Biochemist: The target is a pyridoxamine 5'-phosphate oxidase family protein from Streptacidiphilus.

Target sequence: MEAPRGDDRSVQWGRSAGALGPLAPPPARLPAATIEGMTTLRAEHLDRGSALDLLADARTGRVIYTVAAMPAVWPAPFRVAPDGGVLLRTASDSGLAQAIGGTLVAFEADDLHDHDGTGWCVTLLGRAVVGAEDPANGAVEIHILPEAVHGRRFHEPTQHS

Starting minibinder: GIVEEIARDLREILRDVLDGRITPEDAAGRVYTLLQYYYRTVDPPDEELEDALENLFWVLEGSTNEEKIRRVARHWLEKLS

Predicted complex (target, then binder):
Amino acid sequence: MEAPRGDDRSVQWGRSAGALGPLAPPPARLPAATIEGMTTLRAEHLDRGSALDLLADARTGRVIYTVAAMPAVWPAPFRVAPDGGVLLRTASDSGLAQAIGGTLVAFEADDLHDHDGTGWCVTLLGRAVVGAEDPANGAVEIHILPEAVHGRRFHEPTQHS
Amino acid sequence: GIVEEIARDLREILRDVLDGRITPEDAAGRVYTLLQYYYRTVDPPDEELEDALENLFWVLEGSTNEEKIRRVARHWLEKLS
Repeated sequence: MEAPRGDDRSVQWGRSAGALGPLAPPPARLPAATIEGMTTLRAEHLDRGSALDLLADARTGRVIYTVAAMPAVWPAPFRVAPDGGVLLRTASDSGLAQAIGGTLVAFEADDLHDHDGTGWCVTLLGRAVVGAEDPANGAVEIHILPEAVHGRRFHEPTQHS
Repeated sequence: GIVEEIARDLREILRDVLDGRITPEDAAGRVYTLLQYYYRTVDPPDEELEDALENLFWVLEGSTNEEKIRRVARHWLEKLS
């Protein structure tokens, strides 16, 4: 089951199949196509460069990280660094800044159209590095390294050639 | 226009924080909503308003230091005329 459902901005709980053994090609035949009456979106896997370009167009995303052995999610304005990683800021005294350094985290951004579920989503996974406090405003910059980048674009089912 | 509308709404949020009528957590949510509206509607960027929205979001959401929160809130309330 692909982690981001993405098709209506709601996170839905999962369900999947395909050829067993080695990782199969994209699971285009997943059961969603068998649900009568539902519009089935066509998903395209994006290469790293295309995914990073889309990520750079977004303004806000979500950090998924661990604190006290529990998952936590933090919404954040962000920028993409020259290395393709994520740059975000928080108060130096925040729970996020205190917990995240050196840990493996995920970052997700998307632009999904509520009406038809088309658009894209990008997930970036990497270690977080917490920078020095900016003396002007008491903020720290967090750099999430781009160790893995996965992107998908969702299209309407094609009816033309 | 839209910049003044957003600035006015932001000032109201800041007064509510300073008067103790809403929590920093609730204020962060309202600032986030304004920030999303700003991103969708303001072009070209208004640097001062963008800085205010982003700075206030991460302070309100992230800081547990009430004195810092109040200081940053007063700063932006004064700067946004």

Structural biologist: Every structure and every effect on binding here is computed, a prediction about the interface rather than a measurement.

Biochemist: What does E61V do to the starting design?

Structural biologist: It ranks worse. The binder's Glu61, in helix 3, lies against the target's Trp74, and with valine no reliable binding pose emerges. The shorter, branched side chain may struggle to reach the ring.

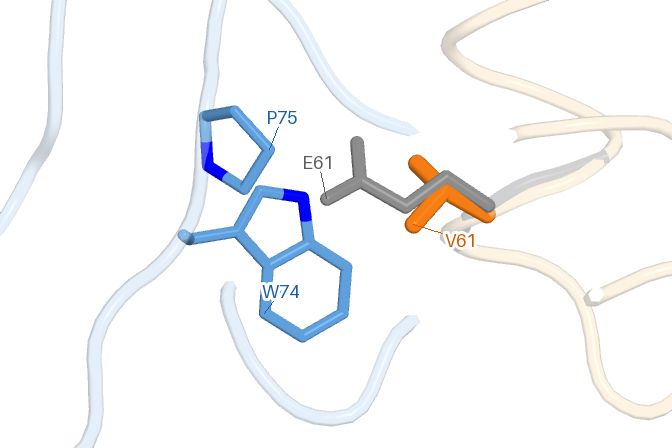
E61V and target Trp74 and Pro75, with the variant overlaid on the earlier pose: old side chain gray, new orange, target residues blue. Each close-up shows one of several predicted models, with close polar atoms joined by dashes; the discussion ignores those that don't recur across predictions.

Biochemist: How about E54Q with K68A?

Structural biologist: Predicted affinity falls, and the binder's placement becomes uncertain. Its Glu54 only grazes target Pro77, but its Lys68, in helix 4, forms a salt bridge with target Asp93 and hydrogen-bonds to the Gly138 backbone. Alanine can do neither, a plausible cause, though the mutations aren't separated.

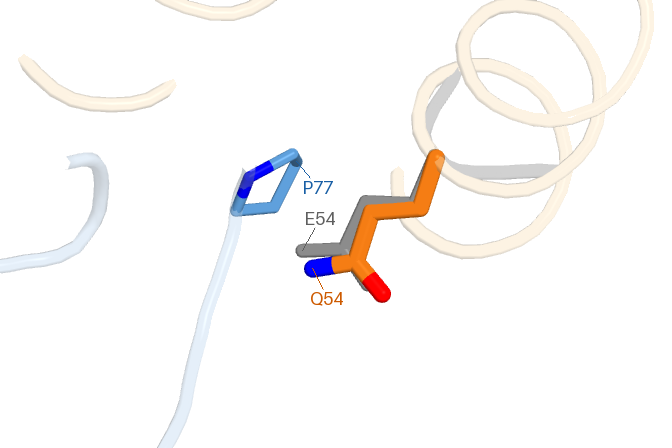
E54Q near target Pro77, with the variant overlaid on the earlier pose.

Biochemist: And L35I together with E61V?

Structural biologist: That ranks worse, without a dependable pose. The binder's Leu35, in helix 2, just brushes target Pro77. Since E61V is unfavorable alone, this says little about isoleucine.

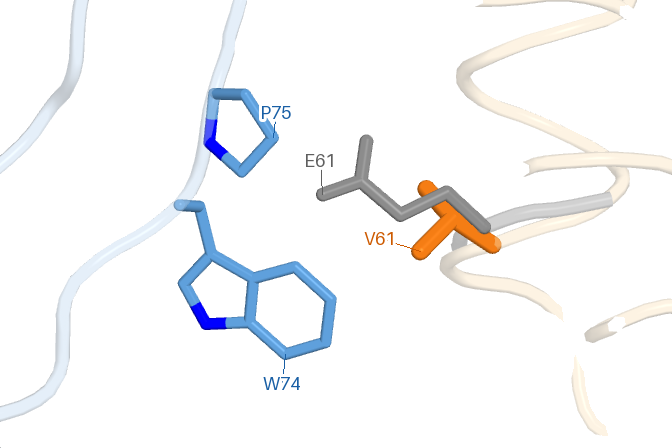
E61V beside target Trp74 and Pro75.

Biochemist: What happens with Y32Q?

Structural biologist: It is expected to be a weaker binder. The binder's Tyr32, in helix 2, rests on target Thr60 and Pro75. Glutamine leaves the pose unresolved, perhaps because it lacks a flat ring to cover the proline.

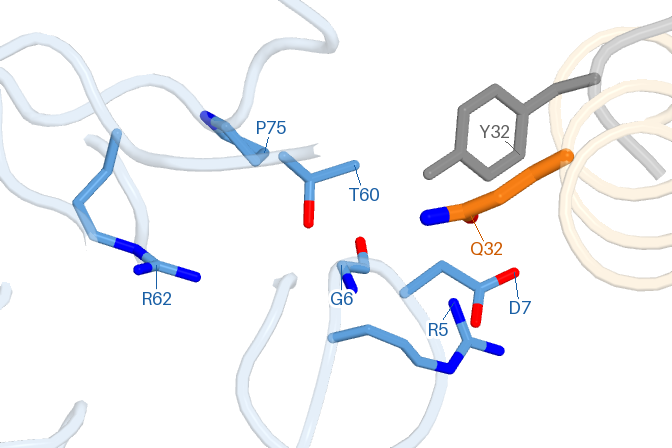
Y32Q with nearby target residues, including Thr60, Arg62 and Pro75.

Biochemist: What about L35M?

Structural biologist: It ranks about the same. Methionine settles against target Pro77, which leucine only brushes, and the pose shifts so that binder Tyr39 meets target Thr60. The added contact brings no clear gain, so the starting design remains the running best.

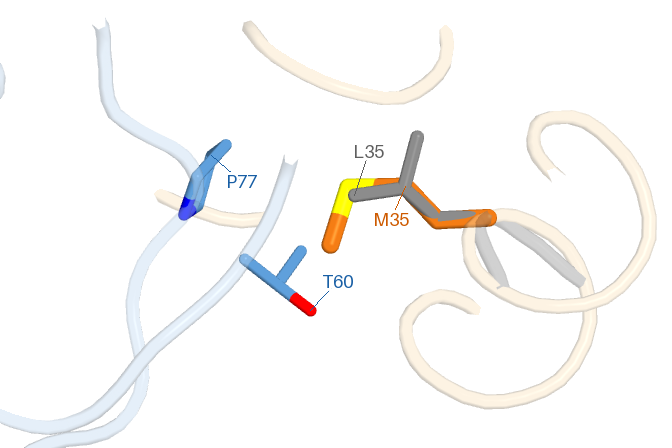
L35M near target Thr60 and Pro77, with the old binder overlaid on the new pose.

Biochemist: How does Y39D fare?

Structural biologist: Predicted affinity drops. The binder's Tyr39, in helix 2, leans on target Arg59, and aspartate yields no convincing pose. A negative charge might seem to suit arginine, but the ring's reach and surface apparently matter more.

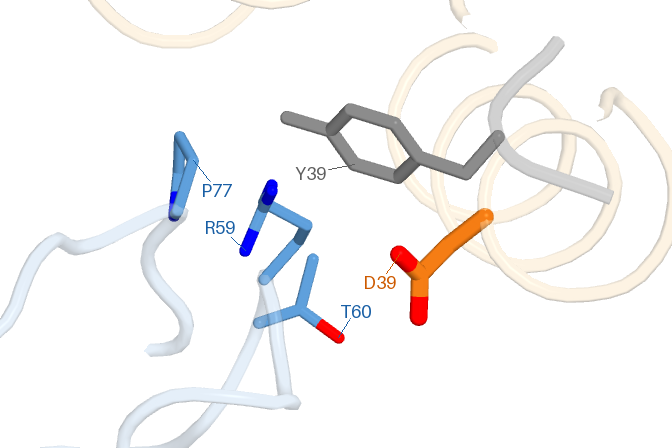
Y39D with target Arg59, Thr60 and Pro77.

Biochemist: And G62A?

Structural biologist: It ranks worse, with no trustworthy pose. The binder's Gly62, in helix 3, sits close to target Trp74, Thr90, Ala91 and the stretch from Asp93 to Gly95, touching them only lightly. There may be no room for even a methyl group.

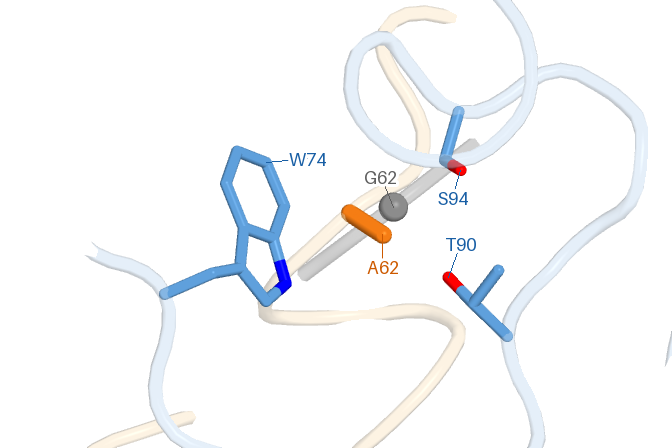
G62A among target Trp74, Thr90 and Ser94.

Biochemist: What comes of Q36G with Y39F?

Structural biologist: Predicted affinity is essentially unchanged, so neither is kept. Glycine gives up the hydrogen bond from binder Gln36, in helix 2, to target Thr60. In a shifted pose, Phe39 lies against both target Arg59 and Thr60. That hydrogen bond and the tyrosine hydroxyl look dispensable, unless the effects cancel.

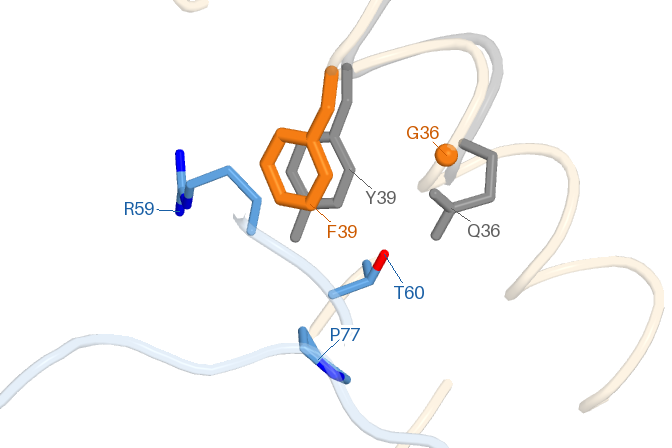
Y39F and Q36G near target Arg59, Thr60 and Pro77.

Biochemist: What about V59I and H75R?

Structural biologist: The pair ranks far better and becomes the running best. Neither original binder residue has a steady target contact. Now Ile59, in helix 3, meets target Gly138, while Arg75, in helix 4, lies on target Ala136 and hydrogen-bonds to Asn137.

The pose shifts: binder Val72 and Trp76 also engage Asn137, while binder Tyr32 leaves target Pro75. A better grip on the Asn137 loop probably explains the gain, though neither mutation can take sole credit.

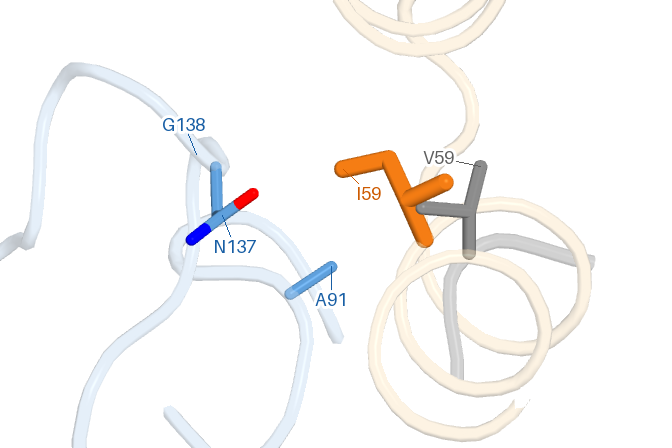
V59I beside target Ala91, Asn137 and Gly138.

Biochemist: On that design, what do E50R, E54F and F57A do?

Structural biologist: The result is expected to be a much weaker binder, and its pose is uncertain. In the running best, helix 3's Glu50 and Glu54 form salt bridges with target Arg79, while binder Glu54 and Phe57 cover target Pro77. The mutations remove both acids and the Phe57 ring, and put a positive charge near an arginine. Any of these could hurt.

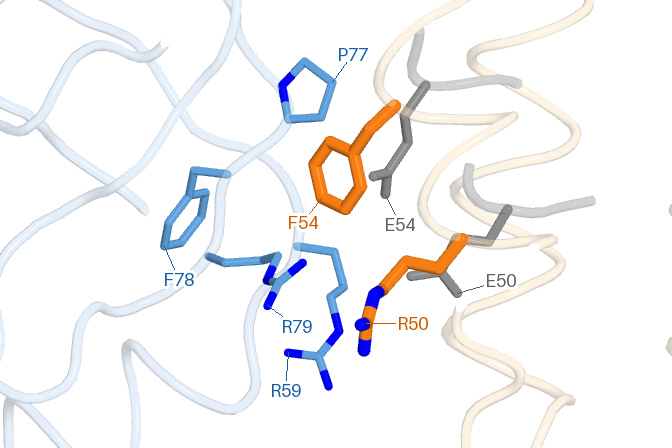
E54F and E50R with target Arg59, Pro77, Phe78 and Arg79.

Biochemist: And Q36E?

Structural biologist: The ranking hardly moves, and the running best stays. Either side chain only skims target Thr60. As the pose shifts, binder Tyr32 regains target Pro75, while binder Val72 and Trp76 let go of target Asn137.

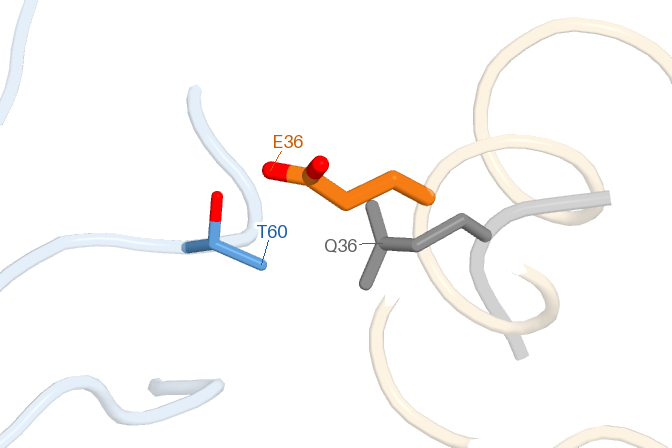
Q36E next to target Thr60.

Biochemist: How does E50M with I59E turn out?

Structural biologist: Predicted affinity falls. Binder Met50 rests on target Arg59 in place of the salt bridge to Arg79, and binder Glu59 loses isoleucine's contact with target Gly138. The pose moves, giving binder Tyr32 more contact but breaking hydrogen bonds to target Asp93 and the Arg89 backbone. Position 50 may need its charge, position 59 its nonpolar bulk, or both.

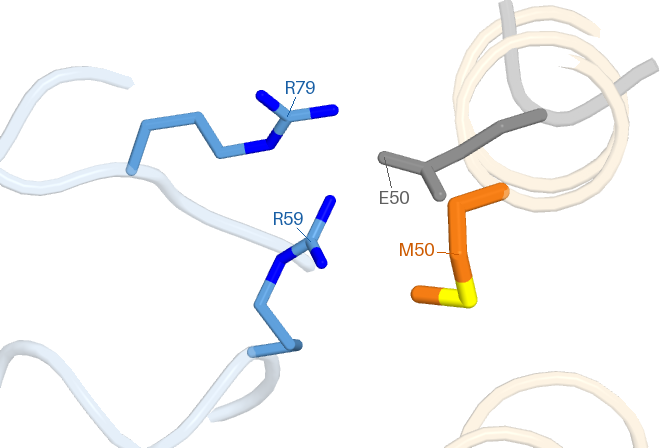
E50M near target Arg59 and Arg79.

Biochemist: What about Q36F, Y39F and E50D together?

Structural biologist: They rank far worse, with no credible pose. Binder Asp50 may be too short for glutamate's bridge to target Arg79, or binder Phe36 too bulky beside target Thr60. Y39F, facing target Arg59, is tolerated in the earlier pairing, making it a less likely cause.

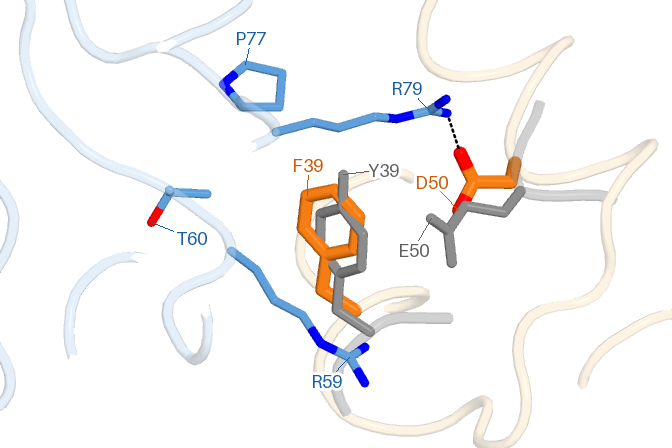
Y39F and E50D with target Arg59, Thr60, Pro77 and Arg79.

Biochemist: What does W58I do?

Structural biologist: Predicted affinity rises sharply, making this the running best. The binder's Trp58, in helix 3, contacts target Pro77, Arg89 and Thr90 and hydrogen-bonds to the Arg89 backbone. Isoleucine retains only the packing on Arg89 and Thr90, while binder Asn55 gains a hydrogen bond to Arg89. The contacts alone don't explain so large a gain; perhaps the smaller side chain lets the helix seat better.

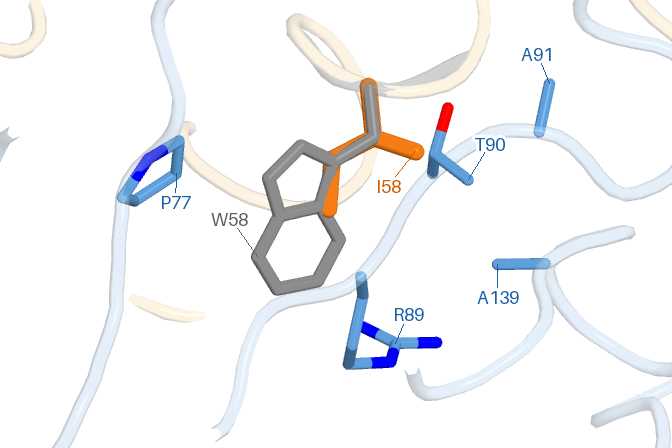
W58I among target Pro77, Arg89, Thr90, Ala91 and Ala139.

Biochemist: And adding D51E, N55I and E61L?

Structural biologist: That is expected to be a stronger binder, and these helix 3 mutations all carry forward. Glu51 forms a salt bridge with target Arg89, where the shorter aspartate has no steady contact. Ile55 trades asparagine's hydrogen bond to Arg89 for packing, and still touches target Asn137. Leu61 covers target Pro75 as well as Trp74, perhaps supplying the reach valine lacks.

Binder Glu54 also gains a bridge to Arg89, and binder Ile59 meets target Ala91. The credit belongs to the set.

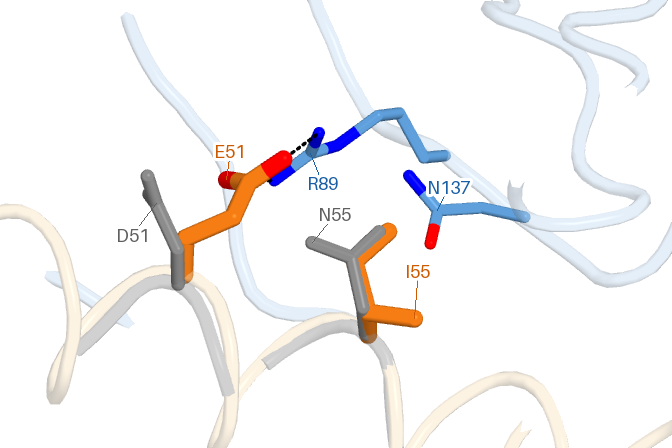
N55I and D51E beside target Arg89 and Asn137.

Biochemist: How about E54L with I59V?

Structural biologist: It ranks much worse. Binder Leu54 keeps the contact with target Pro77 but forfeits glutamate's salt bridges to target Arg59, Arg79 and Arg89, and binder Glu50 loses its bridge to Arg59. Binder Val59 merely grazes target Ala91, where isoleucine packs. I suspect the lost charge most, but both could contribute.

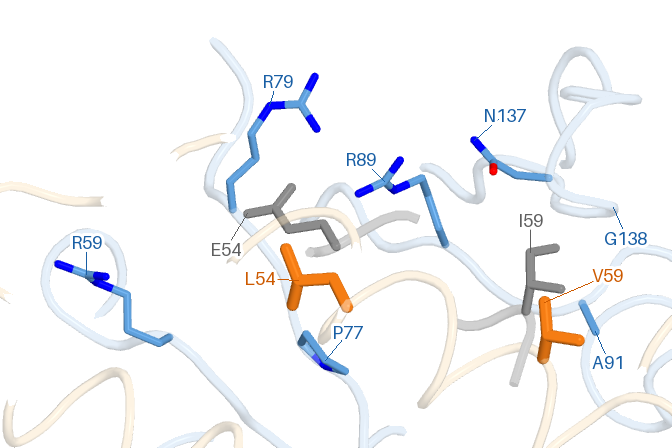
E54L and I59V with target residues including Arg59, Arg79, Arg89 and Ala91.

Biochemist: And T64K with V72I?

Structural biologist: Predicted affinity holds about level, so neither is kept. Binder position 64, in a loop, hydrogen-bonds to target Asp93 through its backbone, which lysine preserves. Binder Ile72 rests on target Asn137 just as valine does, while binder Arg71 loses its hydrogen bond to the target's Ala136 backbone.

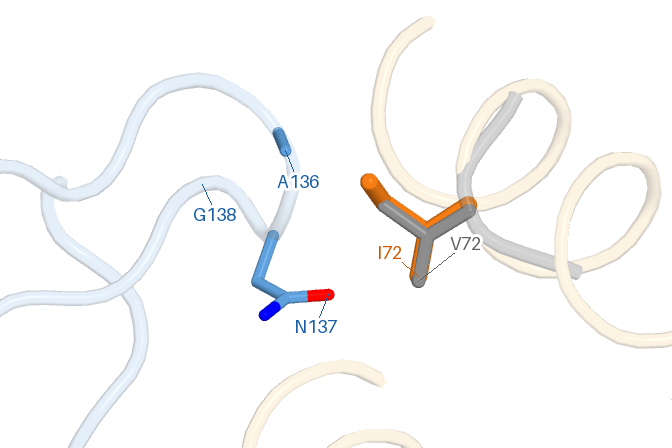
V72I near target Ala136, Asn137 and Gly138.

Biochemist: Which design is best overall?

Structural biologist: The one carrying D51E, N55I, W58I, V59I, E61L and H75R. It ranks far better than the start, with a confidently predicted interface.

Final sequence: GIVEEIARDLREILRDVLDGRITPEDAAGRVYTLLQYYYRTVDPPDEELEEALEILFIILLGSTNEEKIRRVARRWLEKLS

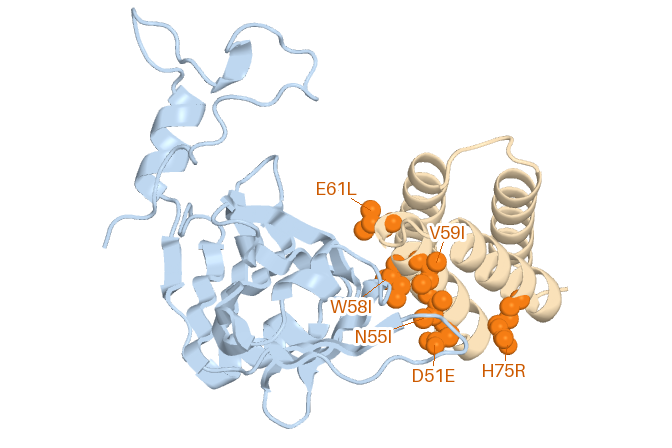
The final complex, with the target pale blue, the binder pale orange and side chains that differ from the start as orange spheres.

Biochemist: So what does this target want from a binder?

Structural biologist: The predictions favor a helix 3 that combines acidic and nonpolar side chains. Glutamates at binder positions 50, 51 and 54 meet the target's Arg59, Arg79 and Arg89. Binder Phe57 and Leu61 cover the target's Trp74, Pro75 and Pro77 patch, while isoleucines at 55, 58 and 59 fit around target Arg89, Thr90 and Ala91.

Around that core, they favor an aromatic ring at binder position 39 against target Arg59, and binder Ser63, the backbone at 64 and 65, and Lys68 holding target Asp93. Binder Arg71, Val72 and Trp76 engage the target's Asn137 loop; Arg75 arrives with a large gain but has no steady contact in the final model.

On single mutations, the predictions argue against tryptophan at binder position 58, valine at 61, alanine in place of Gly62, and losing the rings at 32 or 39. Less directly, they warn against replacing Glu50, Glu54, Ile59 or Lys68.